# A nanobody against a SchA/CurD-like domain

The surface covered by this nanobody comprised parts of two helices and a loop on a SchA/CurD-like domain-containing protein from Actinomycetes. All structures and outcomes described here were computed, and none was checked by experiment.

Target sequence: MIQRYAVTFRVRPGTEEAVAELLATYDSPNLRVDDDTRLVSTSVFMHGTTIVRMLEIEGDLIKVMRHLSQEPTIQHVETELHKYLVEEDKRDMSDPEGARKFFAKAMMRTVVTRWSPDDVRVAAANGAAQ

Starting nanobody: EVQLVESGGGLVQPGGSLTLSCAASGFPFQYNIMAWYRQAPGKKRELVAGIRSSGATKYMDSVKGRFTISRDNAKNSVYLQMNSLRAEDTAVYYCARLRSSPNIAYAPVSSWGQGTLVTVSS

Folding the sequences together gives this model.
Amino acid sequence: MIQRYAVTFRVRPGTEEAVAELLATYDSPNLRVDDDTRLVSTSVFMHGTTIVRMLEIEGDLIKVMRHLSQEPTIQHVETELHKYLVEEDKRDMSDPEGARKFFAKAMMRTVVTRWSPDDVRVAAANGAAQ
Amino acid sequence: EVQLVESGGGLVQPGGSLTLSCAASGFPFQYNIMAWYRQAPGKKRELVAGIRSSGATKYMDSVKGRFTISRDNAKNSVYLQMNSLRAEDTAVYYCARLRSSPNIAYAPVSSWGQGTLVTVSS
């Protein structure tokens, strides 16, 4: 079933438009990881210097994160984005676990998911797993 | 300082061919969606063809089979090969960089070139 996650991070004041342009213009990498796992969608929101990225996935989040970390497009975007992050949101680029640790730190706690009555079958199946 | 510089426009007879080129700079070309638009006199600017970073293409119905979009990431260039040209293809052609979208036809344009004129006339 579709699972939802969100991460958040901040960028330096004055860099908001450069960040929005960076995040809006790169083309999507391959979103399917294997027969059972894929990234269904991602959305990026910005309020002031705060960025929120929502992900919808089917399957295994760890597989999705590993897959994305290996995509050249994503590596490029993350290298460029890192230049704009506030110091407390930067990662140790020398750490081979750096991307995983950054994602774990940026992960937002899910408080609630509510479903339209019209989507009851999807919501019922997804809600039990989370 | 995104720059998109078109070339290759000109006067051609019906049934003729032209190749348009667009040289890009100031952004990571290989990771972006590129497109050609055109604007005929008195008409709105319309998508002609688009090409994803993967090389996947989309064409408007009126040019399918006659036009081919291609890209060369090593040269930061996108091309439009136009064959079997018709008078209705007369327009200013614009190179464009698009924002990401699952459907190229609805993708907002991030950057425009200055345009190159194609005239198809006897």

Each candidate was made from the incumbent, the best design up to that point. Numbering is sequential along each chain, not by an antibody scheme, and residues are the nanobody's unless assigned to the target.

## Candidate 1

The changes were Y to H at position 31 and L to A at position 98. Y31, in CDR1, packed against target T73 and H76 and shared a backbone hydrogen bond with target D27; L98, in CDR3, grazed target T25. The candidate scored below the starting design. It could not be placed reliably, leaving the cause open.

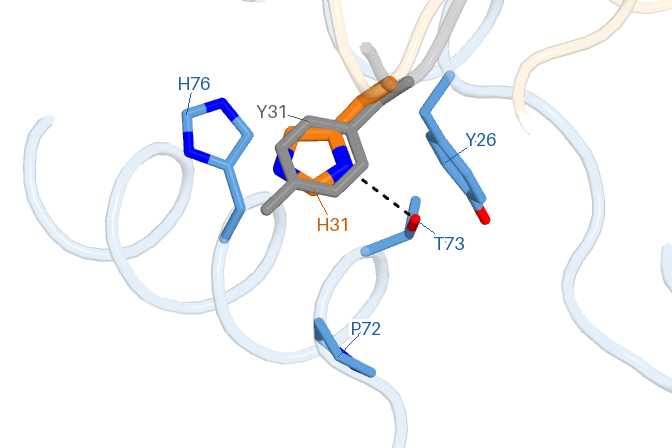
Y to H at position 31 is shown near target T73 and H76, with the old side chain gray, the new orange and the target's residues blue. Dashes in these pictures mark polar contacts in a single prediction; a bond that most other predictions lack is treated as absent in the text.

## Candidate 2

L to I at position 98 accompanied S to R at position 110, where the CDR3 serine hydrogen-bonded to target E21. The pair was predicted to impair binding severely. No dependable pose emerged; arginine may have been too bulky despite its complementary charge.

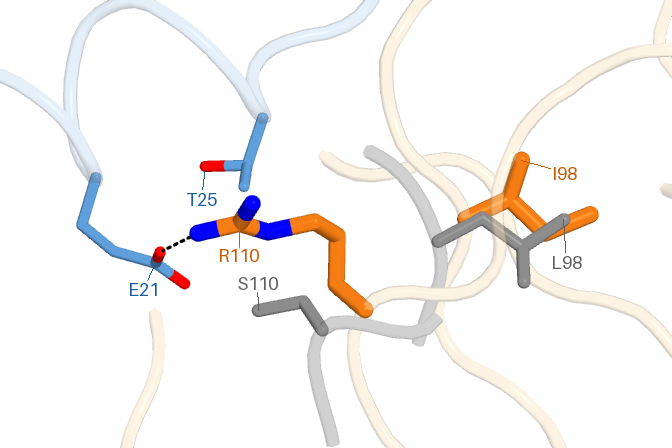
L to I at position 98 and S to R at 110 appear with target E21 and T25.

## Candidate 3

R to E at position 99 came with S to T at position 110. R99, in CDR3, formed a salt bridge with target E21 and rested against target A24. The result was computed to be unfavorable, and the pose was uncertain. Repulsion between E99 and target E21 was a plausible cause.

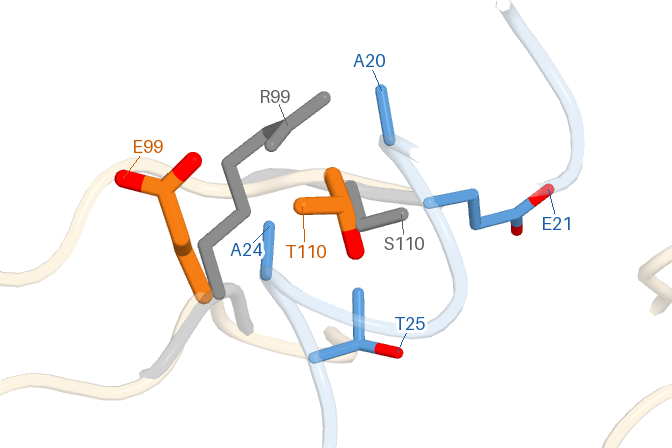
R to E at position 99 and S to T at 110 appear with target E21, A24 and T25.

## Candidate 4

Y to H at position 31 returned, now with R to I at position 99, altering the ring against target T73 and H76 and a bridge to target E21. The pair was predicted to be harmless, and the incumbent stayed. H31 kept the tyrosine's contacts and hydrogen-bonded to target T73, while I99 packed against target A24. S100 gained a hydrogen bond to the backbone of target Y26, and S110 lost its bond to target E21. The charge at position 99 appeared dispensable.

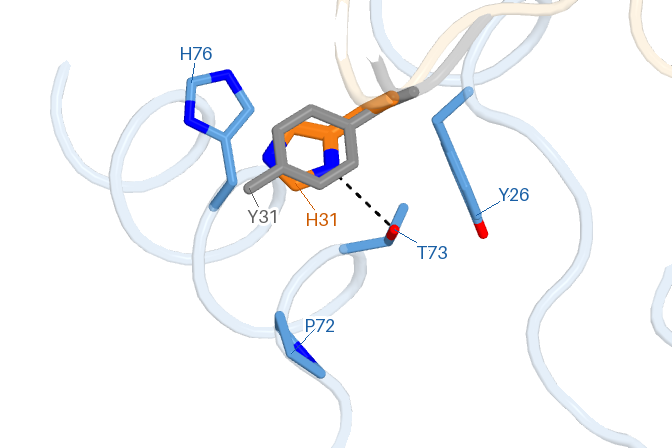
Y to H at position 31 appears with target T73 and H76.

## Candidate 5

This candidate combined N to T at position 32 with R to T at position 97. N32, in CDR1, lay against target T25, and R97, in CDR3, formed a salt bridge with target E21. The combination scored below the incumbent and gave no reliable pose, possibly because threonine could not replace that bridge.

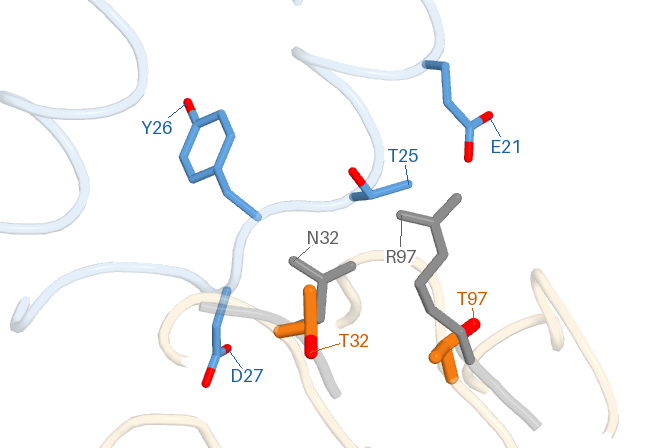
N to T at position 32 and R to T at 97 appear with target E21 and T25.

## Candidate 6

R to G at position 52 removed the CDR2 side chain salt-bridged to target D27, while S to T at position 110 altered a partner of target E21. Together they were predicted to be very harmful. The pose was unresolved, but leaving the aspartate without its countercharge probably contributed.

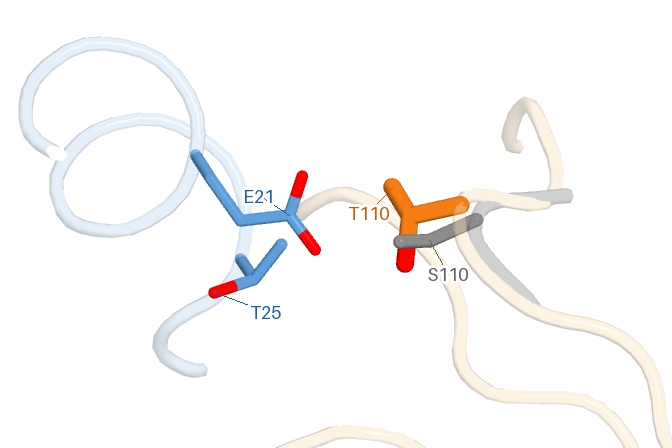
S to T at position 110 appears with target E21 and T25.

## Candidate 7

CDR3 received S to A at position 100 and S to A at position 110. S100 bonded backbone to backbone with target A24, and S110 hydrogen-bonded to target E21. The candidate scored above the incumbent and replaced it. A100 kept the backbone bond, which needed no hydroxyl. A110 only brushed target T25, and R99 lost its bridge to target E21. These contacts did not explain the gain, but suggested that both lost interactions were expendable.

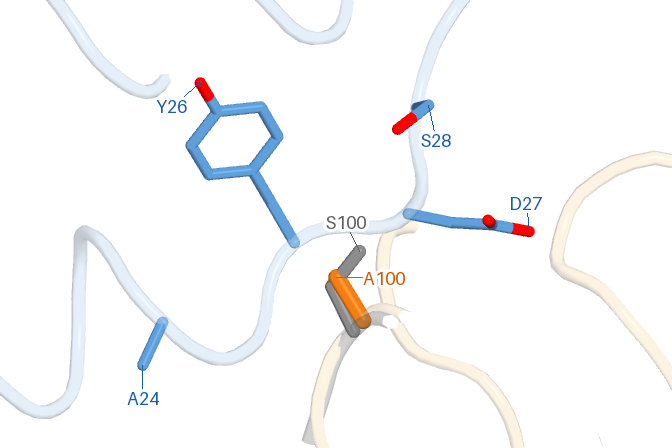
S to A at position 100 appears with target A24 and Y26.

## Candidate 8

Y to V at position 31 was paired with R to N at position 97. Y31 lay against target T73 and H76; R97 bridged to target E21 and now hydrogen-bonded to target T25. The pair was computed to be strongly unfavorable. V31 kept its backbone bond and packed against target Y26, T73 and H76, but N97 made no lasting contact. Q30 bonded to target H76 and R99 regained its bridge, apparently without making up for R97.

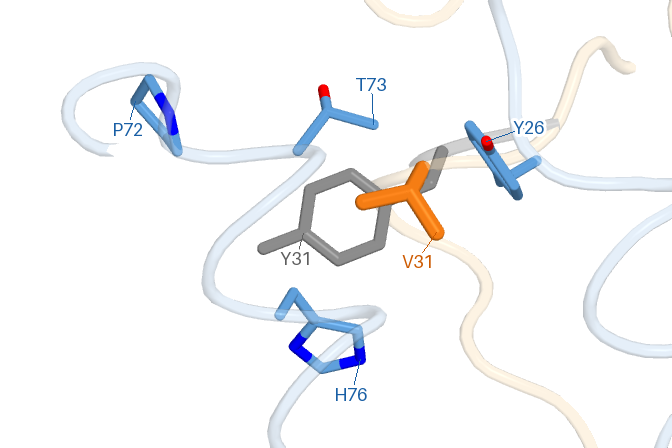
Y to V at position 31 appears with target Y26, T73 and H76.

## Candidate 9

Y to S at position 31 removed the same ring, and S to Q at position 54 lengthened a CDR2 residue that skimmed target D27. The changes were predicted to impair binding. S31 retained only the backbone bond. Hydrogen bonds formed from Q54 to target E71 and from S53 to target T73, and Q30 met target H76, but these seemingly did not repay the lost ring packing.

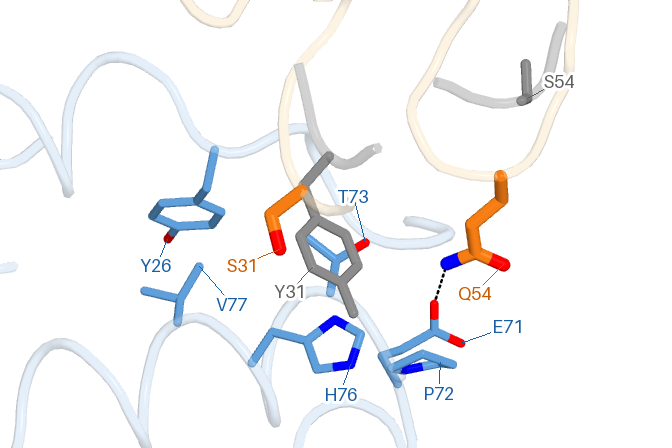
Y to S at position 31 and S to Q at 54 appear with target E71, T73 and H76.

## Candidate 10

N to Q at position 32 and R to Y at position 52 replaced residues contacting target T25 and D27, respectively. This design scored far below the incumbent and lacked a trustworthy pose. A likely reason was that neutral tyrosine could not supply the salt bridge.

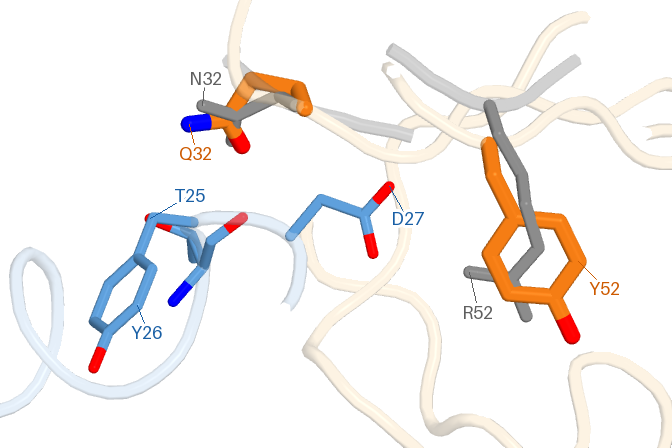
N to Q at position 32 and R to Y at 52 appear with target T25 and D27.

## Candidate 11

F to V at position 29, in CDR1, joined P to R at position 108, in CDR3. Neither old residue touched the target consistently. The pair was predicted to be helpful and was carried forward. The new residues made no steady contact either, but Y31 gained packing against target P72 while N32 eased away from target T25. The benefit may have been indirect, through loop shape.

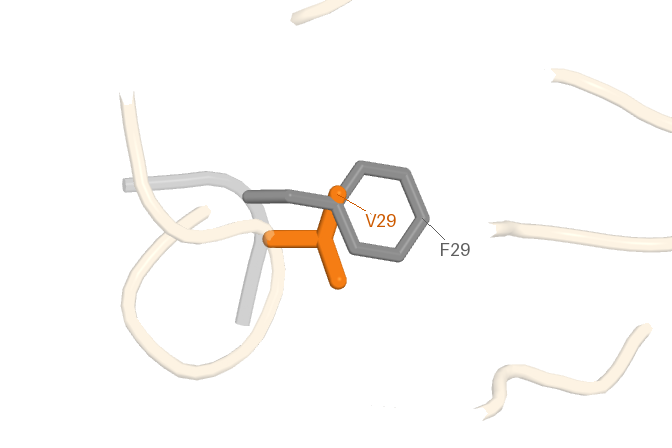
F to V at position 29 appears with no target residue close enough to draw.

## Candidate 12

R to L at position 97 came with S to R at position 111. R97 engaged target E21 and T25, whereas S111, also in CDR3, scarcely reached target E21. The changes were predicted to impair binding greatly. No reliable pose was found, suggesting that an arginine at 111 could not stand in for R97.

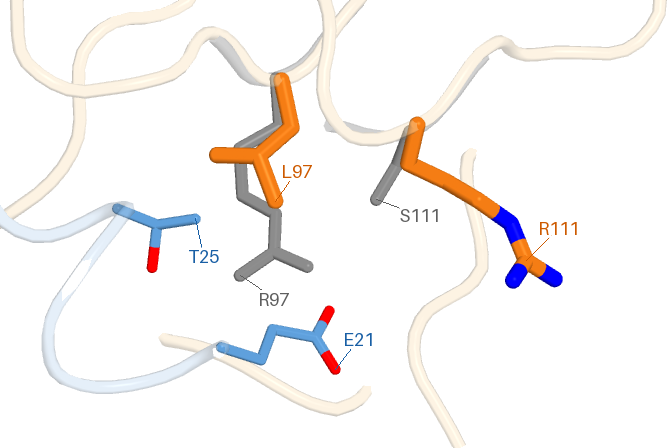
R to L at position 97 and S to R at 111, laid onto the earlier design's pose, appear with target E21 and T25.

## Candidate 13

The changes were L to T at position 98 and R to T at position 99. Both old residues grazed target T25, and R99 also brushed target A24. The candidate scored about level with the incumbent, which was retained. T98 remained marginal, T99 packed against target A24, and N32 hydrogen-bonded to the backbone of target T25. Neither old side chain seemed essential.

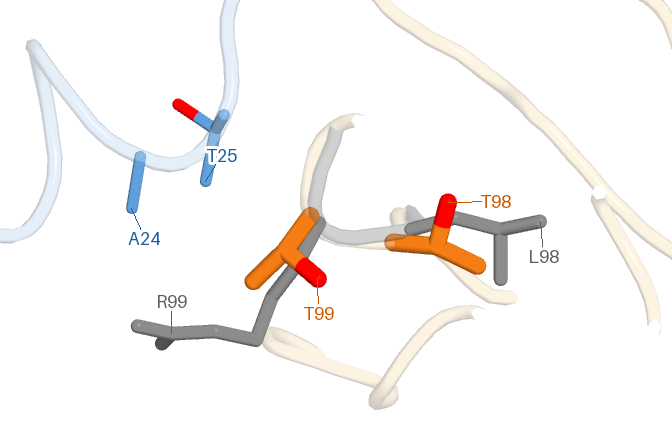
L to T at position 98 and R to T at 99 appear with target A24 and T25.

## Candidate 14

R to L at position 52 and S to Y at position 111 replaced the charged partner of target D27 and a faint neighbor of target E21. The outcome was computed to be highly unfavorable, with no settled pose. Hydrophobic leucine was presumably a poor match for the aspartate.

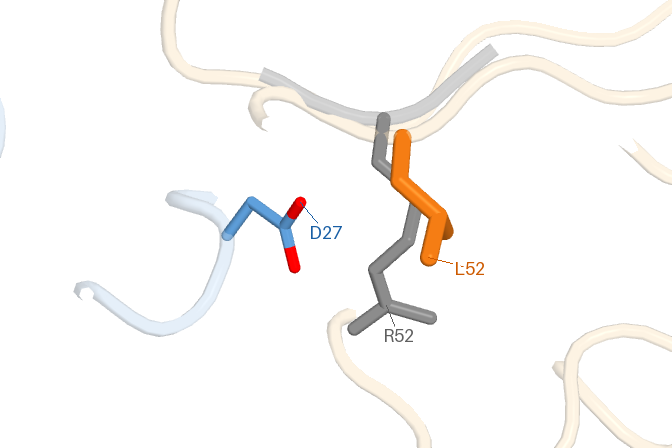
R to L at position 52 appears with target D27.

## Candidate 15

N to Y at position 32 was combined with R to F at position 99. N32 by now only skimmed target T25, Y26 and D27, as R99 did target A24 and T25. The pair was predicted to improve binding greatly, and the candidate became the incumbent. Y32 packed against target T25, Y26 and H76 and hydrogen-bonded to that histidine. F99 covered target A24 and T25, although R97 lost its hydrogen bond to the latter. The rings probably filled loosely occupied space, but neither was tested alone.

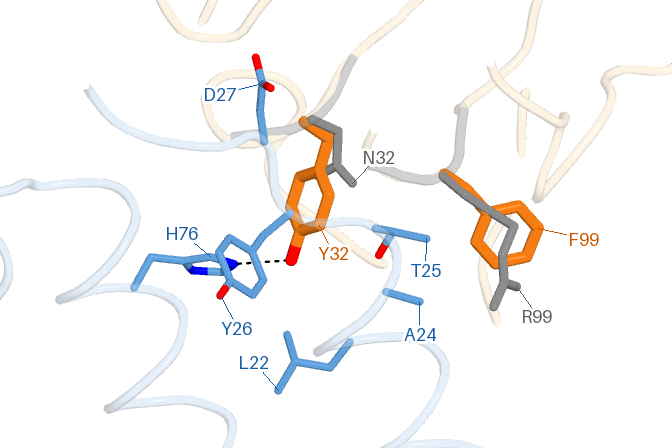
N to Y at position 32 and R to F at 99 appear with target A24, T25, Y26 and H76.

## Candidate 16

Y to L at position 32 replaced the ring spanning target T25, Y26 and H76, and S to H at position 111 enlarged a residue near target E21. The candidate scored far below the incumbent. L32 reached only target T25. H111 packed against and hydrogen-bonded to target E21, and R97 recovered its bond to target T25, but losing the tyrosine's reach apparently outweighed both.

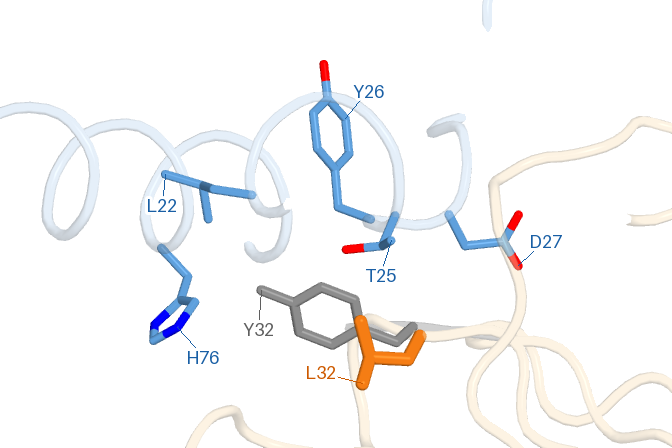
Y to L at position 32 appears with target T25, Y26 and H76.

## Candidate 17

Y to T at position 31 accompanied R to K at position 52. Y31 lay against target P72, T73 and H76, and R52 paired with target D27. The changes were predicted to be very harmful. K52 nevertheless kept the salt bridge, and T31 kept the backbone bond and packed against target Y26, T73 and H76, losing target P72. Such similar contacts explained little; the ring's breadth or arginine's forked tip may have mattered.

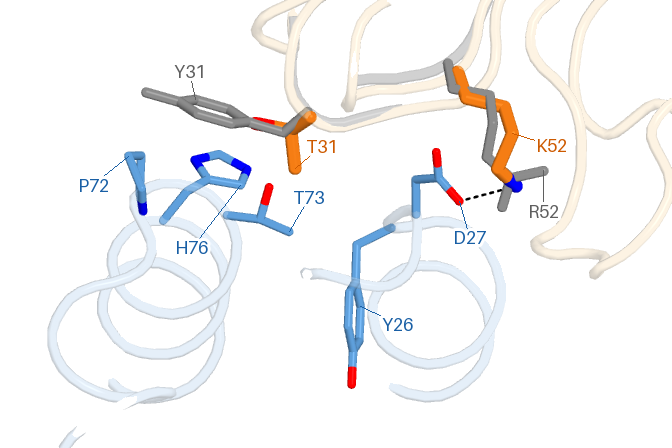
Y to T at position 31 and R to K at 52 appear with target D27, P72, T73 and H76.

## The resulting design

Candidate 15 was the best overall and scored far above the start, with a confidently modelled interface. It carried A100 and A110 from candidate 7, V29 and R108 from candidate 11, and its own Y32 and F99.

Final nanobody: EVQLVESGGGLVQPGGSLTLSCAASGFPVQYYIMAWYRQAPGKKRELVAGIRSSGATKYMDSVKGRFTISRDNAKNSVYLQMNSLRAEDTAVYYCARLFASPNIAYARVASWGQGTLVTVSS

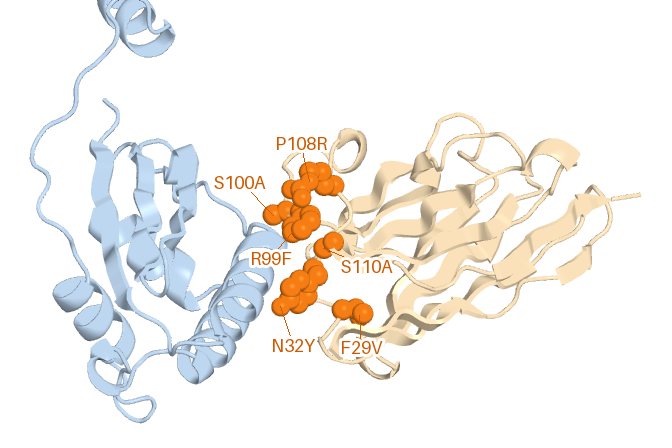
The final complex is shown with the target pale blue, the nanobody pale orange and side chains differing from the start as orange spheres.

The predictions favored an arginine for each of two acidic target residues: R52 for target D27, supported by I33 and S53, and R97 for target E21. Every candidate replacing either scored lower, though always alongside a second change.

They also favored rings: tyrosine at 31 against target P72, T73 and H76, tyrosine at 32 reaching from target T25 to H76, and phenylalanine at the more tolerant position 99, over target A24 and T25. Backbone hydrogen bonds from positions 31 and 100 completed the modelled interface, and alanine sufficed at 100 and 110.

The changes to avoid, by these predictions, were loss of either anchoring arginine, nonaromatic replacements at 31 or 32, an acid at 99 and larger residues at 110. Extra hydrogen bonds elsewhere did not rescue candidates that gave up a ring at 31 or 32.